Designing a minibinder against a mycobacterial alpha/beta hydrolase

A single arginine stands out among the many hydrophobic residues of this site on an alpha/beta hydrolase from Mycobacterium. Our binder is a 71-residue miniprotein.

Target sequence: MLKAATREHRPAGLRELLWHPTRLYPPDLLTGITNSSTAPAYEETVVTSWARQDFPALAARVRVPVQLSVAEHERVWQSDPAALAEIAAMFSAAPRFTINEQVAAGHNLSLGHTAAAYHLKAFSFVEECIVARENPAVANATTDADLEAG

Starting binder: GLGVRVEFDVKKQEVKVYSPNPRVKKIYLDFFEKLLEILKGHPDMEVLIIGENPDPDDLSPPIIHIFSPDN

The predicted pose of the binder on its target:
């Protein structure tokens, strides 16, 4: 996520960037979406400040459990294994860092056909964090068991 | 655009979702209301869930904070 698709990876429009592949979204949700060449949130200064300069420092200060979810067909941020490893390394102070790669999903994880599955994984993560906080013995075992997952 | 903003407070048991799209608003409201239910007995629990940016026109890093007690 630090490396928003470097500017040489820009798609032709917002529909191709945010809603790819369109078959993964309810058709009636897509009806009102326009393929625009204009992106009001693309001010150079704002994107450069948050993505390049602010995110790594913010990630390094996070001291709570983290679940990062990324779509299989993500086009906004680089999400190849090397990119995800770099992002994971930025959360150097987090007591737990988990990556969820959501199969059959596009950028808008909560708006596609698999949104319910994504939400269930988020709820599961929160429940695991509650259990670990309430039970120090479970917290230690979870840390040992997560070596292969992380 | 289709922007979504969420105000989430476990201690007050309040969720407010702002979106011009009623379907999008309901999806996120349902999600965060369930999180409130899970966290009801744990108002000081802090976790970070990072996924998509709910505003499709915003390319800022997608950060969803869970818990901002007292702020």
């Amino acid at each position: 996520m630090l490396k928003a698709a470097t500017r040489e990876h820009r798609p032709a429009g917002l529909r191709e960037l945010l809603w790819h592949p369109t078959r993964l979204y309810p058709p009636d949700l897509l009806t009102g979406i326009t393929n625009s060449s204009t992106a009001p949130a693309y001010e150079e200064t704002v994107v450069t400040s948050w993505a390049r300069q602010d995110f790594p420092a913010l990630a390094a200060r996070v001291r709570v459990p983290v679940q990062l979810s990324v779509a299989e067909h993500e086009r906004v941020w680089q999400s190849d294994p090397a990119a995800l490893a770099e992002i994971a390394a930025m959360f150097s102070a987090a007591p737990r860092f988990t990556i969820n790669e959501q199969v059959a999903a596009g950028h808008n994880l909560s708006l596609g056909h698999t949104a319910a599955a994504y939400h269930l994984k988020a709820f599961s993560f929160v429940e695991e964090c509650i259990v670990a906080r309430e039970n120090p013995a479970v917290a230690n075992a979870t840390t040992d068991a997560d070596l292969e997952a992380g | 655009g289709l922007g979504v903003r969420v105000e989430f407070d476990v201690k007050k048991q309040e969720v407010k979702v702002y979106s011009p799209n009623p379907r999008v608003k309901k999806i996120y409201l349902d999600f965060f209301e369930k999180l409130l239910e899970i966290l009801k007995g744990h108002p000081d629990m802090e976790v970070l869930i990072i996924g998509e940016n709910p505003d499709p026109d915003d390319l800022s890093p997608p950060i969803i904070h869970i818990f901002s007690p007292d702020n």

Nothing here is measured in a laboratory: structures and outcomes alike are computed predictions. Each trial makes replacements in the incumbent, the best binder so far, and is compared with it. Replaced residues are always the binder's, and the partners they contact are always the target's.

Trial 1. Does p.Leu35Phe/p.Leu48Pro/p.Ile50Met outperform the starting design at binding? Result: No, it is predicted to underperform. Leu48 and Ile50, in the binder's third strand, form backbone hydrogen bonds with target Pro65, Gln67 and Ser69. These vanish as the binder shifts, plausibly because proline lacks the amide hydrogen that strand pairing needs. Met50 moves to Trp50 and Phe55 of the target, while helical Phe35 adds Ala122 and Val126. The start remains the incumbent.

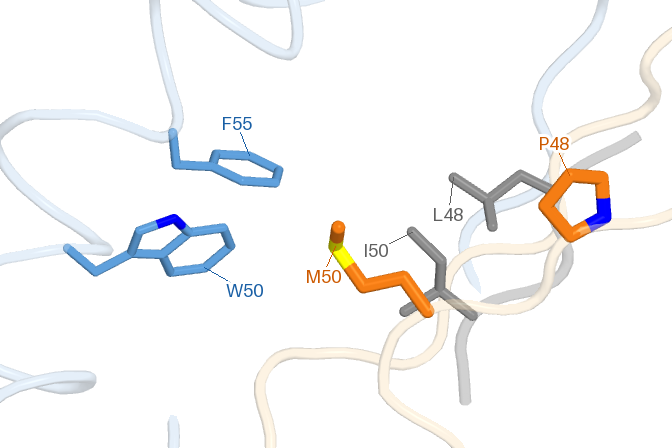
The p.Ile50Met and p.Leu48Pro replacements near target Trp50 and Phe55, with the old binder laid onto the new pose, old side chains gray, new ones orange and target residues blue. In every panel, a dashed line is a polar contact in that particular model; the text counts only contacts that most of the models share.

Trial 2. Does p.Leu59Pro/p.Ile63Pro/p.Ile64Leu leave the target more firmly bound? Result: Yes, more firmly, by prediction. In the binder's long loop, Pro59 keeps Tyr42 and trades Leu17, Leu18 and Val76 for Leu14, while Pro63 lets go of Phe55. Leu64, in the fourth strand, reaches Phe55, Leu58 and Phe91, where isoleucine had no steady partner. Hydrophobic burial and a stiffer loop may both help. This variant becomes the incumbent.

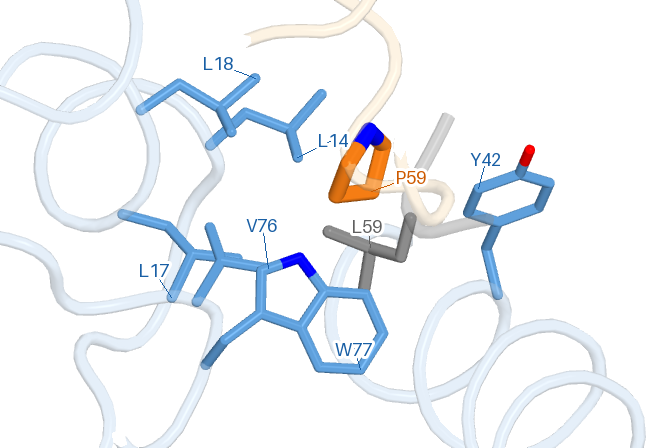
The p.Leu59Pro replacement among target Leu14, Leu17, Leu18, Tyr42, Val76 and Trp77.

Trial 3. Is p.Tyr28Phe/p.Phe31Leu/p.Gly51Ala a stronger or weaker binder than the incumbent? Result: Much weaker in the model, which finds no reliable placement. In the incumbent's helix, Tyr28 rests on Ser110, and Phe31 on His119, Ala122 and Phe123. Losing that aromatic ring could matter, as could restricting the loop at Gly51, but the effects cannot be separated.

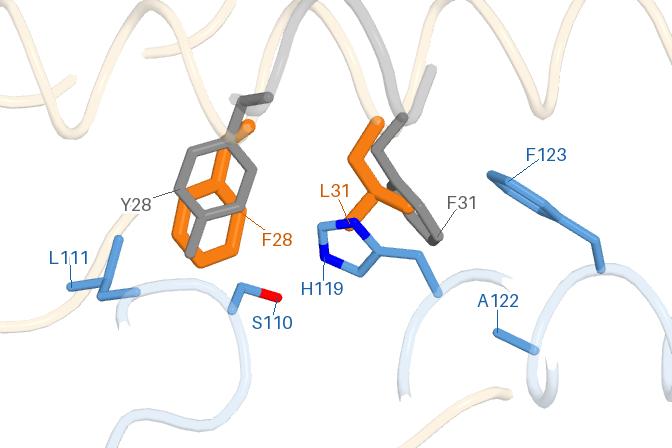
The p.Phe31Leu and p.Tyr28Phe replacements beside target Ser110, Leu111, His119, Ala122 and Phe123.

Trial 4. How is binding affected by p.Ile38Val/p.Asp44Glu/p.Met45Tyr? Result: Very negatively, as computed, with no dependable pose. Helical Ile38 normally meets Phe123 and Glu127. In the following loop, Asp44 forms a salt bridge with Arg133, and Met45 lies against Cys129, Ile130 and Arg133. Glutamate preserves the charge, so altered reach or tyrosine's bulk may be responsible.

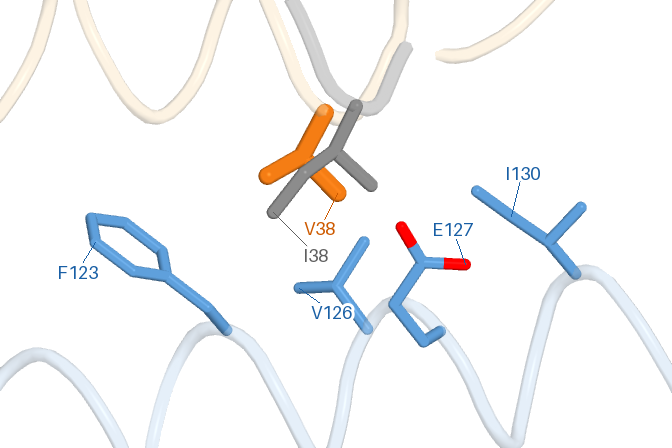
The p.Ile38Val replacement near target Phe123, Val126, Glu127 and Ile130.

Trial 5. Does p.Val10Pro/p.Pro59Leu/p.Leu64Ile outperform the incumbent? Result: No, it is expected to underperform. Leu59 regains Leu17, Leu18 and Val76, but Ile64 gives up Phe55, Leu58 and Phe91. That loss is a plausible cause, although Pro10, with no steady target contact, might disturb the binder's own fold.

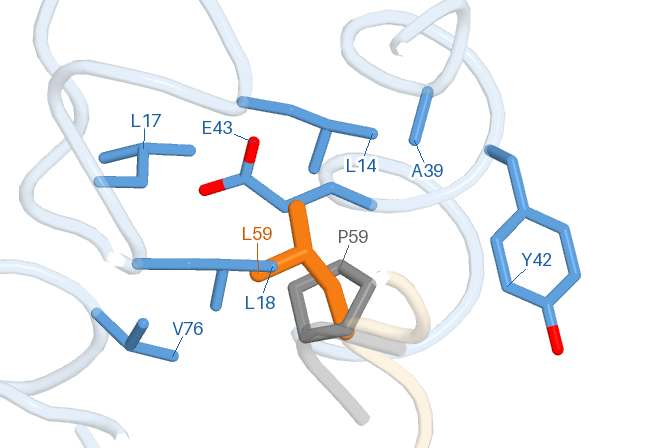
The p.Pro59Leu replacement near target Leu14, Leu17, Leu18, Tyr42 and Val76.

Trial 6. Is the target held more firmly with p.Phe31Leu/p.Ile50Glu/p.Pro56Leu? Result: No, far less firmly in the prediction, and the binder's position becomes uncertain. Besides removing the Phe31 ring, this puts a charge where Ile50 meets hydrophobic Val66, Leu68 and Phe91. It also replaces Pro56, which touches Trp19 and Leu111 and bonds through its backbone to Asn108. Any of these could be costly.

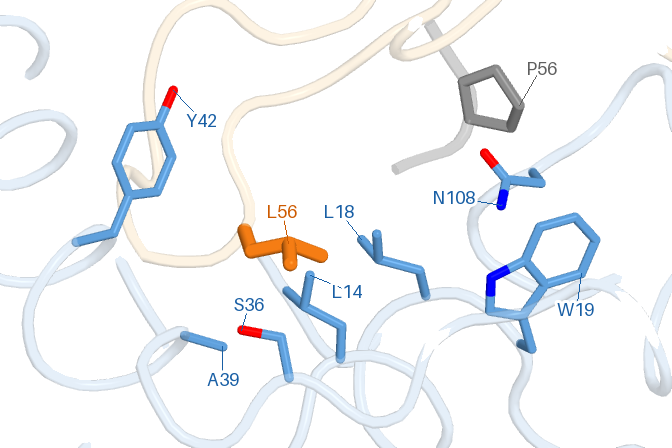
The p.Pro56Leu replacement near target Leu18, Trp19 and Asn108, with the variant laid onto the earlier design's pose.

Trial 7. Does p.Glu52Phe/p.Pro59Phe/p.Leu64Ile make a stronger or weaker binder? Result: Neither, it is predicted to be about on par. Phe52 loses glutamate's hydrogen bonds to Ser110 but makes a backbone bond to Tyr118. Phe59 spreads across Leu14, Leu18, Glu43, Val47 and Val76, while Ile64 keeps only Leu58. Gains may offset losses, so Leu64 is not indispensable. The incumbent stays.

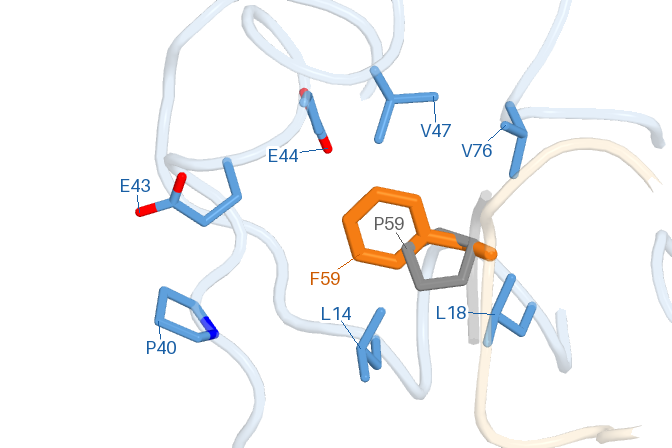
The p.Pro59Phe replacement among target Leu14, Leu18, Glu43, Val47 and Val76.

Trial 8. What does p.Ile50Leu/p.Asp58Gly/p.Pro59Ala do to binding? Result: Little, according to the model. Leu50 preserves isoleucine's strand pairing and its contacts with Val66, Leu68 and Phe91, as suits a similarly sized hydrophobic residue. Asp58 only grazed the target, and Gly58 and Ala59 do no more, suggesting that this stretch of loop is tolerant. The incumbent stays.

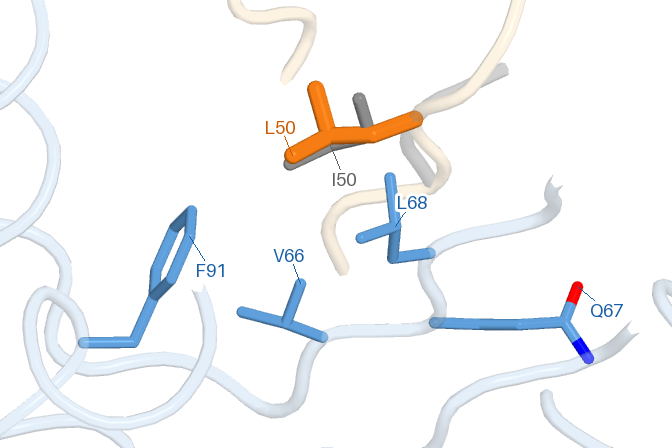
The p.Ile50Leu replacement beside target Val66, Gln67, Leu68 and Phe91.

Trial 9. Does p.Val24Ala/p.Phe31Val/p.Glu46Gly bind better than the incumbent? Result: No, it is computed to bind worse. Every side chain shrinks. In the helix, Ala24 largely withdraws from Leu111, and Val31 keeps His119 and Phe123 but loses Ala122. In the third strand, Gly46 scarcely reaches Val64. Thinner packing is the likely explanation.

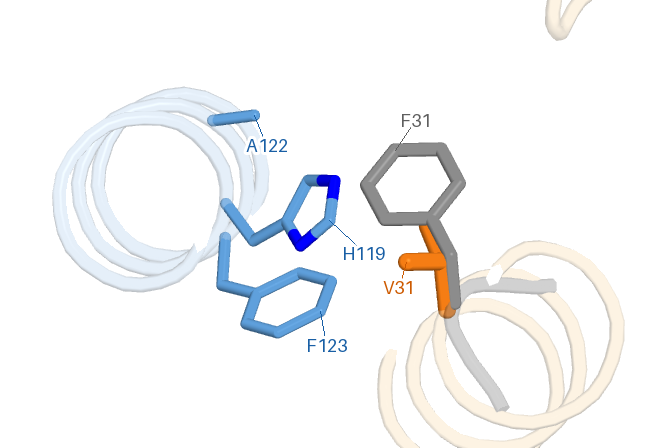
The p.Phe31Val replacement facing target His119, Ala122 and Phe123.

Trial 10. Does p.His42Lys/p.Leu48Lys/p.Pro59Leu tighten the hold on the target? Result: No, the predicted hold is far looser, with no convincing arrangement. His42 normally rests on Ile130, and Leu48 on Val62 and Val66. Lysines bring charge to these nonpolar partners and seem likelier culprits than Leu59, which earlier designs accommodate.

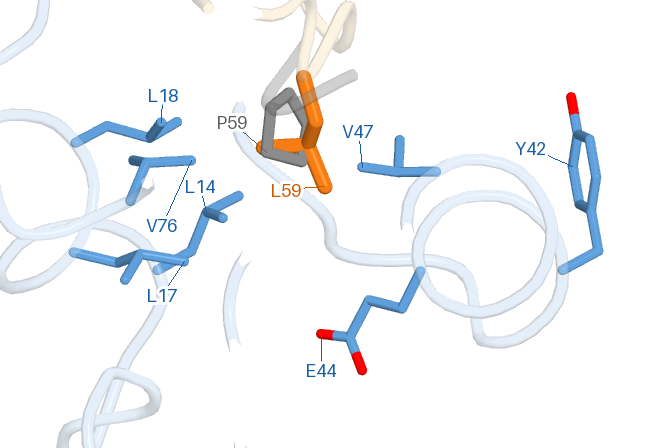
The p.Pro59Leu replacement near target Leu14, Leu17, Leu18, Tyr42 and Val76.

Trial 11. Is p.Phe31Trp/p.Asp44Ile/p.Val47Ser stronger or weaker at binding? Result: Much weaker by prediction, and no pose can be trusted. Tryptophan may crowd the space by His119, Ala122 and Phe123. However, Ile44 also removes the charge paired with Arg133, and Ser47 makes the strand residue facing Cys129 polar, so the ring alone cannot be blamed.

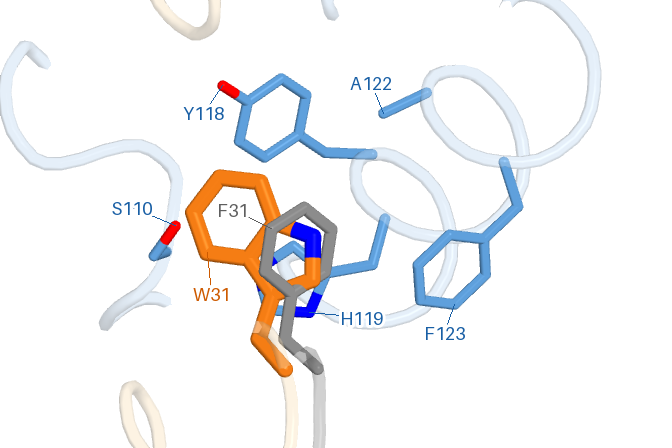
The p.Phe31Trp replacement near target Tyr118, His119, Ala122 and Phe123.

Trial 12. How does binding respond to p.Met45Arg/p.Glu52Ala/p.Leu64Arg? Result: Very negatively, in the model. The binder shifts, and Arg45 sits close to Arg133, where like charges should repel. Ala52 loses the hydrogen bonds to Ser110 and touches only His107. Arg64 abandons Phe55, Leu58 and Phe91, a greasy patch poorly suited to a charge.

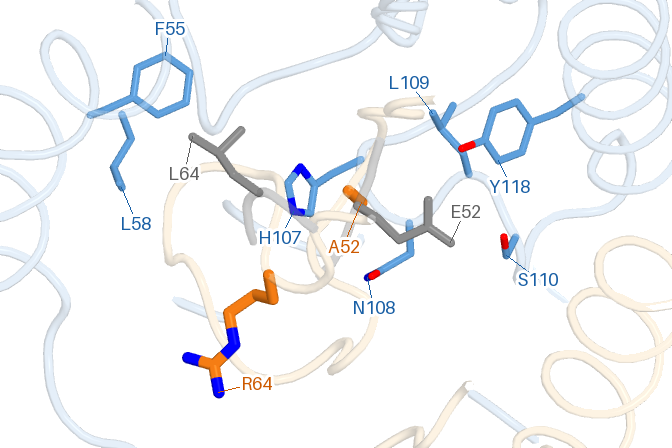
The p.Glu52Ala and p.Leu64Arg replacements with target Phe55, Leu58, His107 and Ser110.

Trial 13. Does p.Ile50Asn/p.Pro56Leu/p.Ser60Ile outperform the incumbent? Result: No, it is predicted to fall far short. The binder moves, and none of the new residues finds a steady partner. Ser60 had little to lose, but Asn50 forfeits strand pairing and hydrophobic packing, and Leu56 loses Trp19, Leu111 and Asn108. Those losses probably dominate.

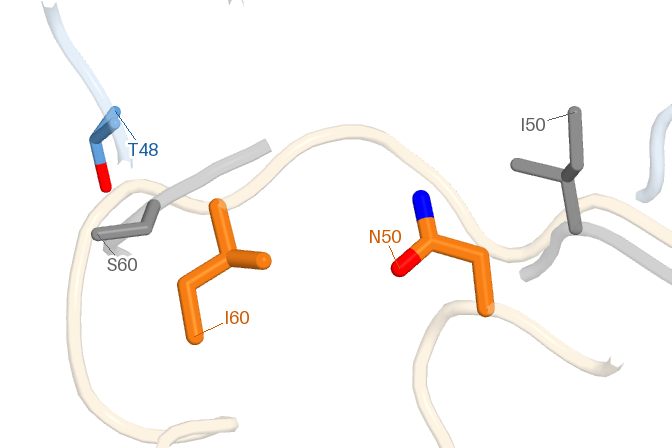
The p.Ile50Asn and p.Ser60Ile replacements with target Thr48, the old binder laid onto the new pose.

Trial 14. Does p.Met45Asp/p.Asp58Lys/p.His65Ile leave the target more firmly bound? Result: Yes, more firmly, as modelled. Asp45 trades methionine's packing for a salt bridge with Arg133, which Asp44 relinquishes. Lys58, like the aspartate before it, only brushes Leu18. Where His65 had no steady contact, Ile65 pairs its backbone with Gln67 and nestles against Ala122 and Phe125. The binder shifts so that its fourth strand takes over the pairing from its third, perhaps because isoleucine suits both a strand and these nonpolar neighbours. No replacement is tested alone, and all are carried into the new incumbent.

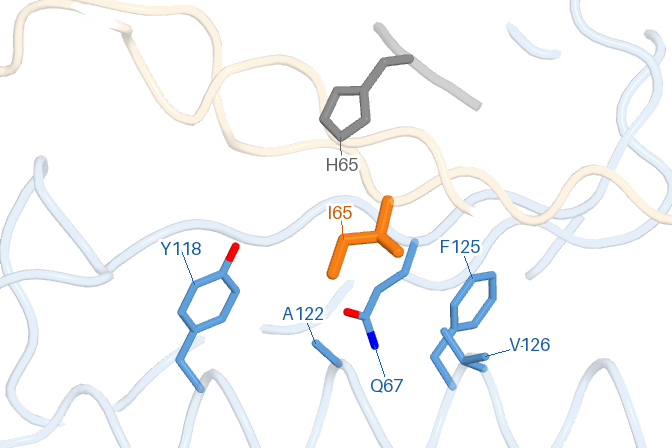
The p.His65Ile replacement near target Gln67, Ala122 and Phe125, with the old binder laid onto the new pose.

Trial 15. Is p.Arg23His/p.His42Trp/p.Phe67Gln a stronger or weaker binder? Result: Far weaker in the prediction, with no settled placement. In the incumbent, helical Arg23 forms a salt bridge with Asp28, and His42 hydrogen-bonds to Arg133. Phe67 pairs with Pro65 while covering Cys129 and Ile130. Histidine is shorter than arginine and mostly neutral, tryptophan is bulky and glutamine is polar, so each may spoil a match.

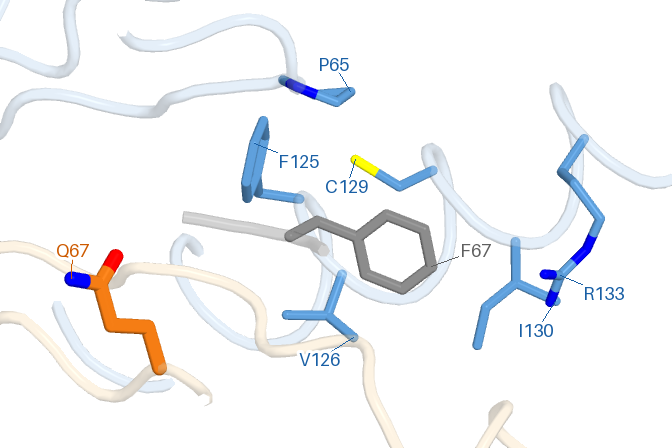
The p.Phe67Gln replacement near target Pro65, Cys129 and Ile130, with the variant laid onto the earlier design's pose.

Trial 16. How is binding affected by p.Leu2Pro/p.Leu39Trp/p.Pro69Phe? Result: Very negatively, as computed. Near the binder's start, Pro2 keeps Trp19 but loses Leu29. Helical Trp39 gains firmer contact with Val126 and Ile130, and Phe69 in the last loop adds Arg133 to Val64. Binder His42 loses its bond to Arg133, and Val47 leaves Val126, yet the contacts hardly explain so large a drop.

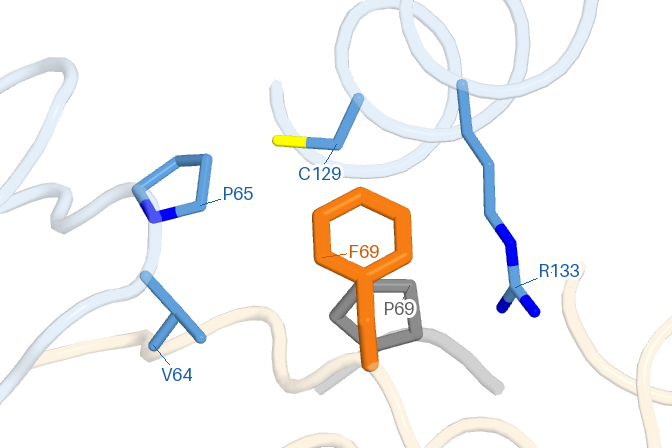
The p.Pro69Phe replacement near target Val64, Pro65, Cys129 and Arg133.

The best design is that of trial 14, which combines p.Met45Asp/p.Asp58Lys/p.His65Ile with p.Leu59Pro/p.Ile63Pro/p.Ile64Leu. It is predicted to bind far better than the start, with a confidently modelled interface.

Final binder: GLGVRVEFDVKKQEVKVYSPNPRVKKIYLDFFEKLLEILKGHPDDEVLIIGENPDPDKPSPPPLIIFSPDN

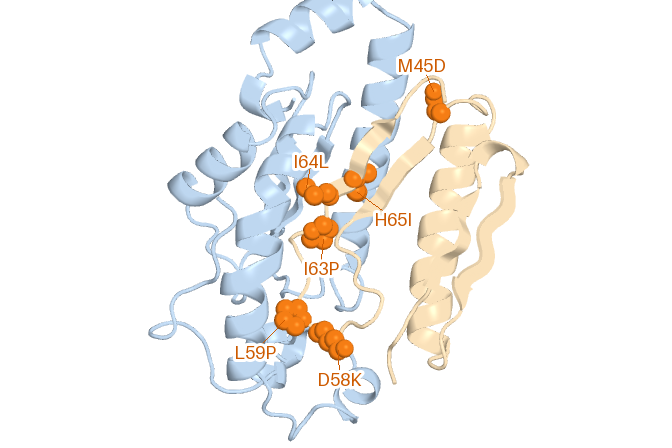
The final complex, with the target pale blue, the binder pale orange and side chains that differ from the start as orange spheres.

What, then, does this target want? The predictions favor a hydrophobic binder strand whose backbone pairs with target Pro65, Gln67 and Ser69. Binder Pro63, Ile65 and Phe67 supply that pairing, while Leu64 covers target Phe55, Leu68 and Phe91. They also favor a helix presenting Phe31, Leu35 and Ile38 to target Phe123, and a loop with Pro56 against target Trp19. At the edges, binder Asp45 and Asp70 complement target Arg133, binder Arg23 meets target Asp28, and binder Glu52 hydrogen-bonds to target Ser110 and Tyr118.

Because replacements always come in groups, the cautions are inferences. The predictions argue against resizing binder Phe31, placing positive charge at binder position 45, adding proline in the middle of a pairing strand, or putting polar side chains on its hydrophobic contacts. Extra bulk alone is no guarantee of better predicted binding.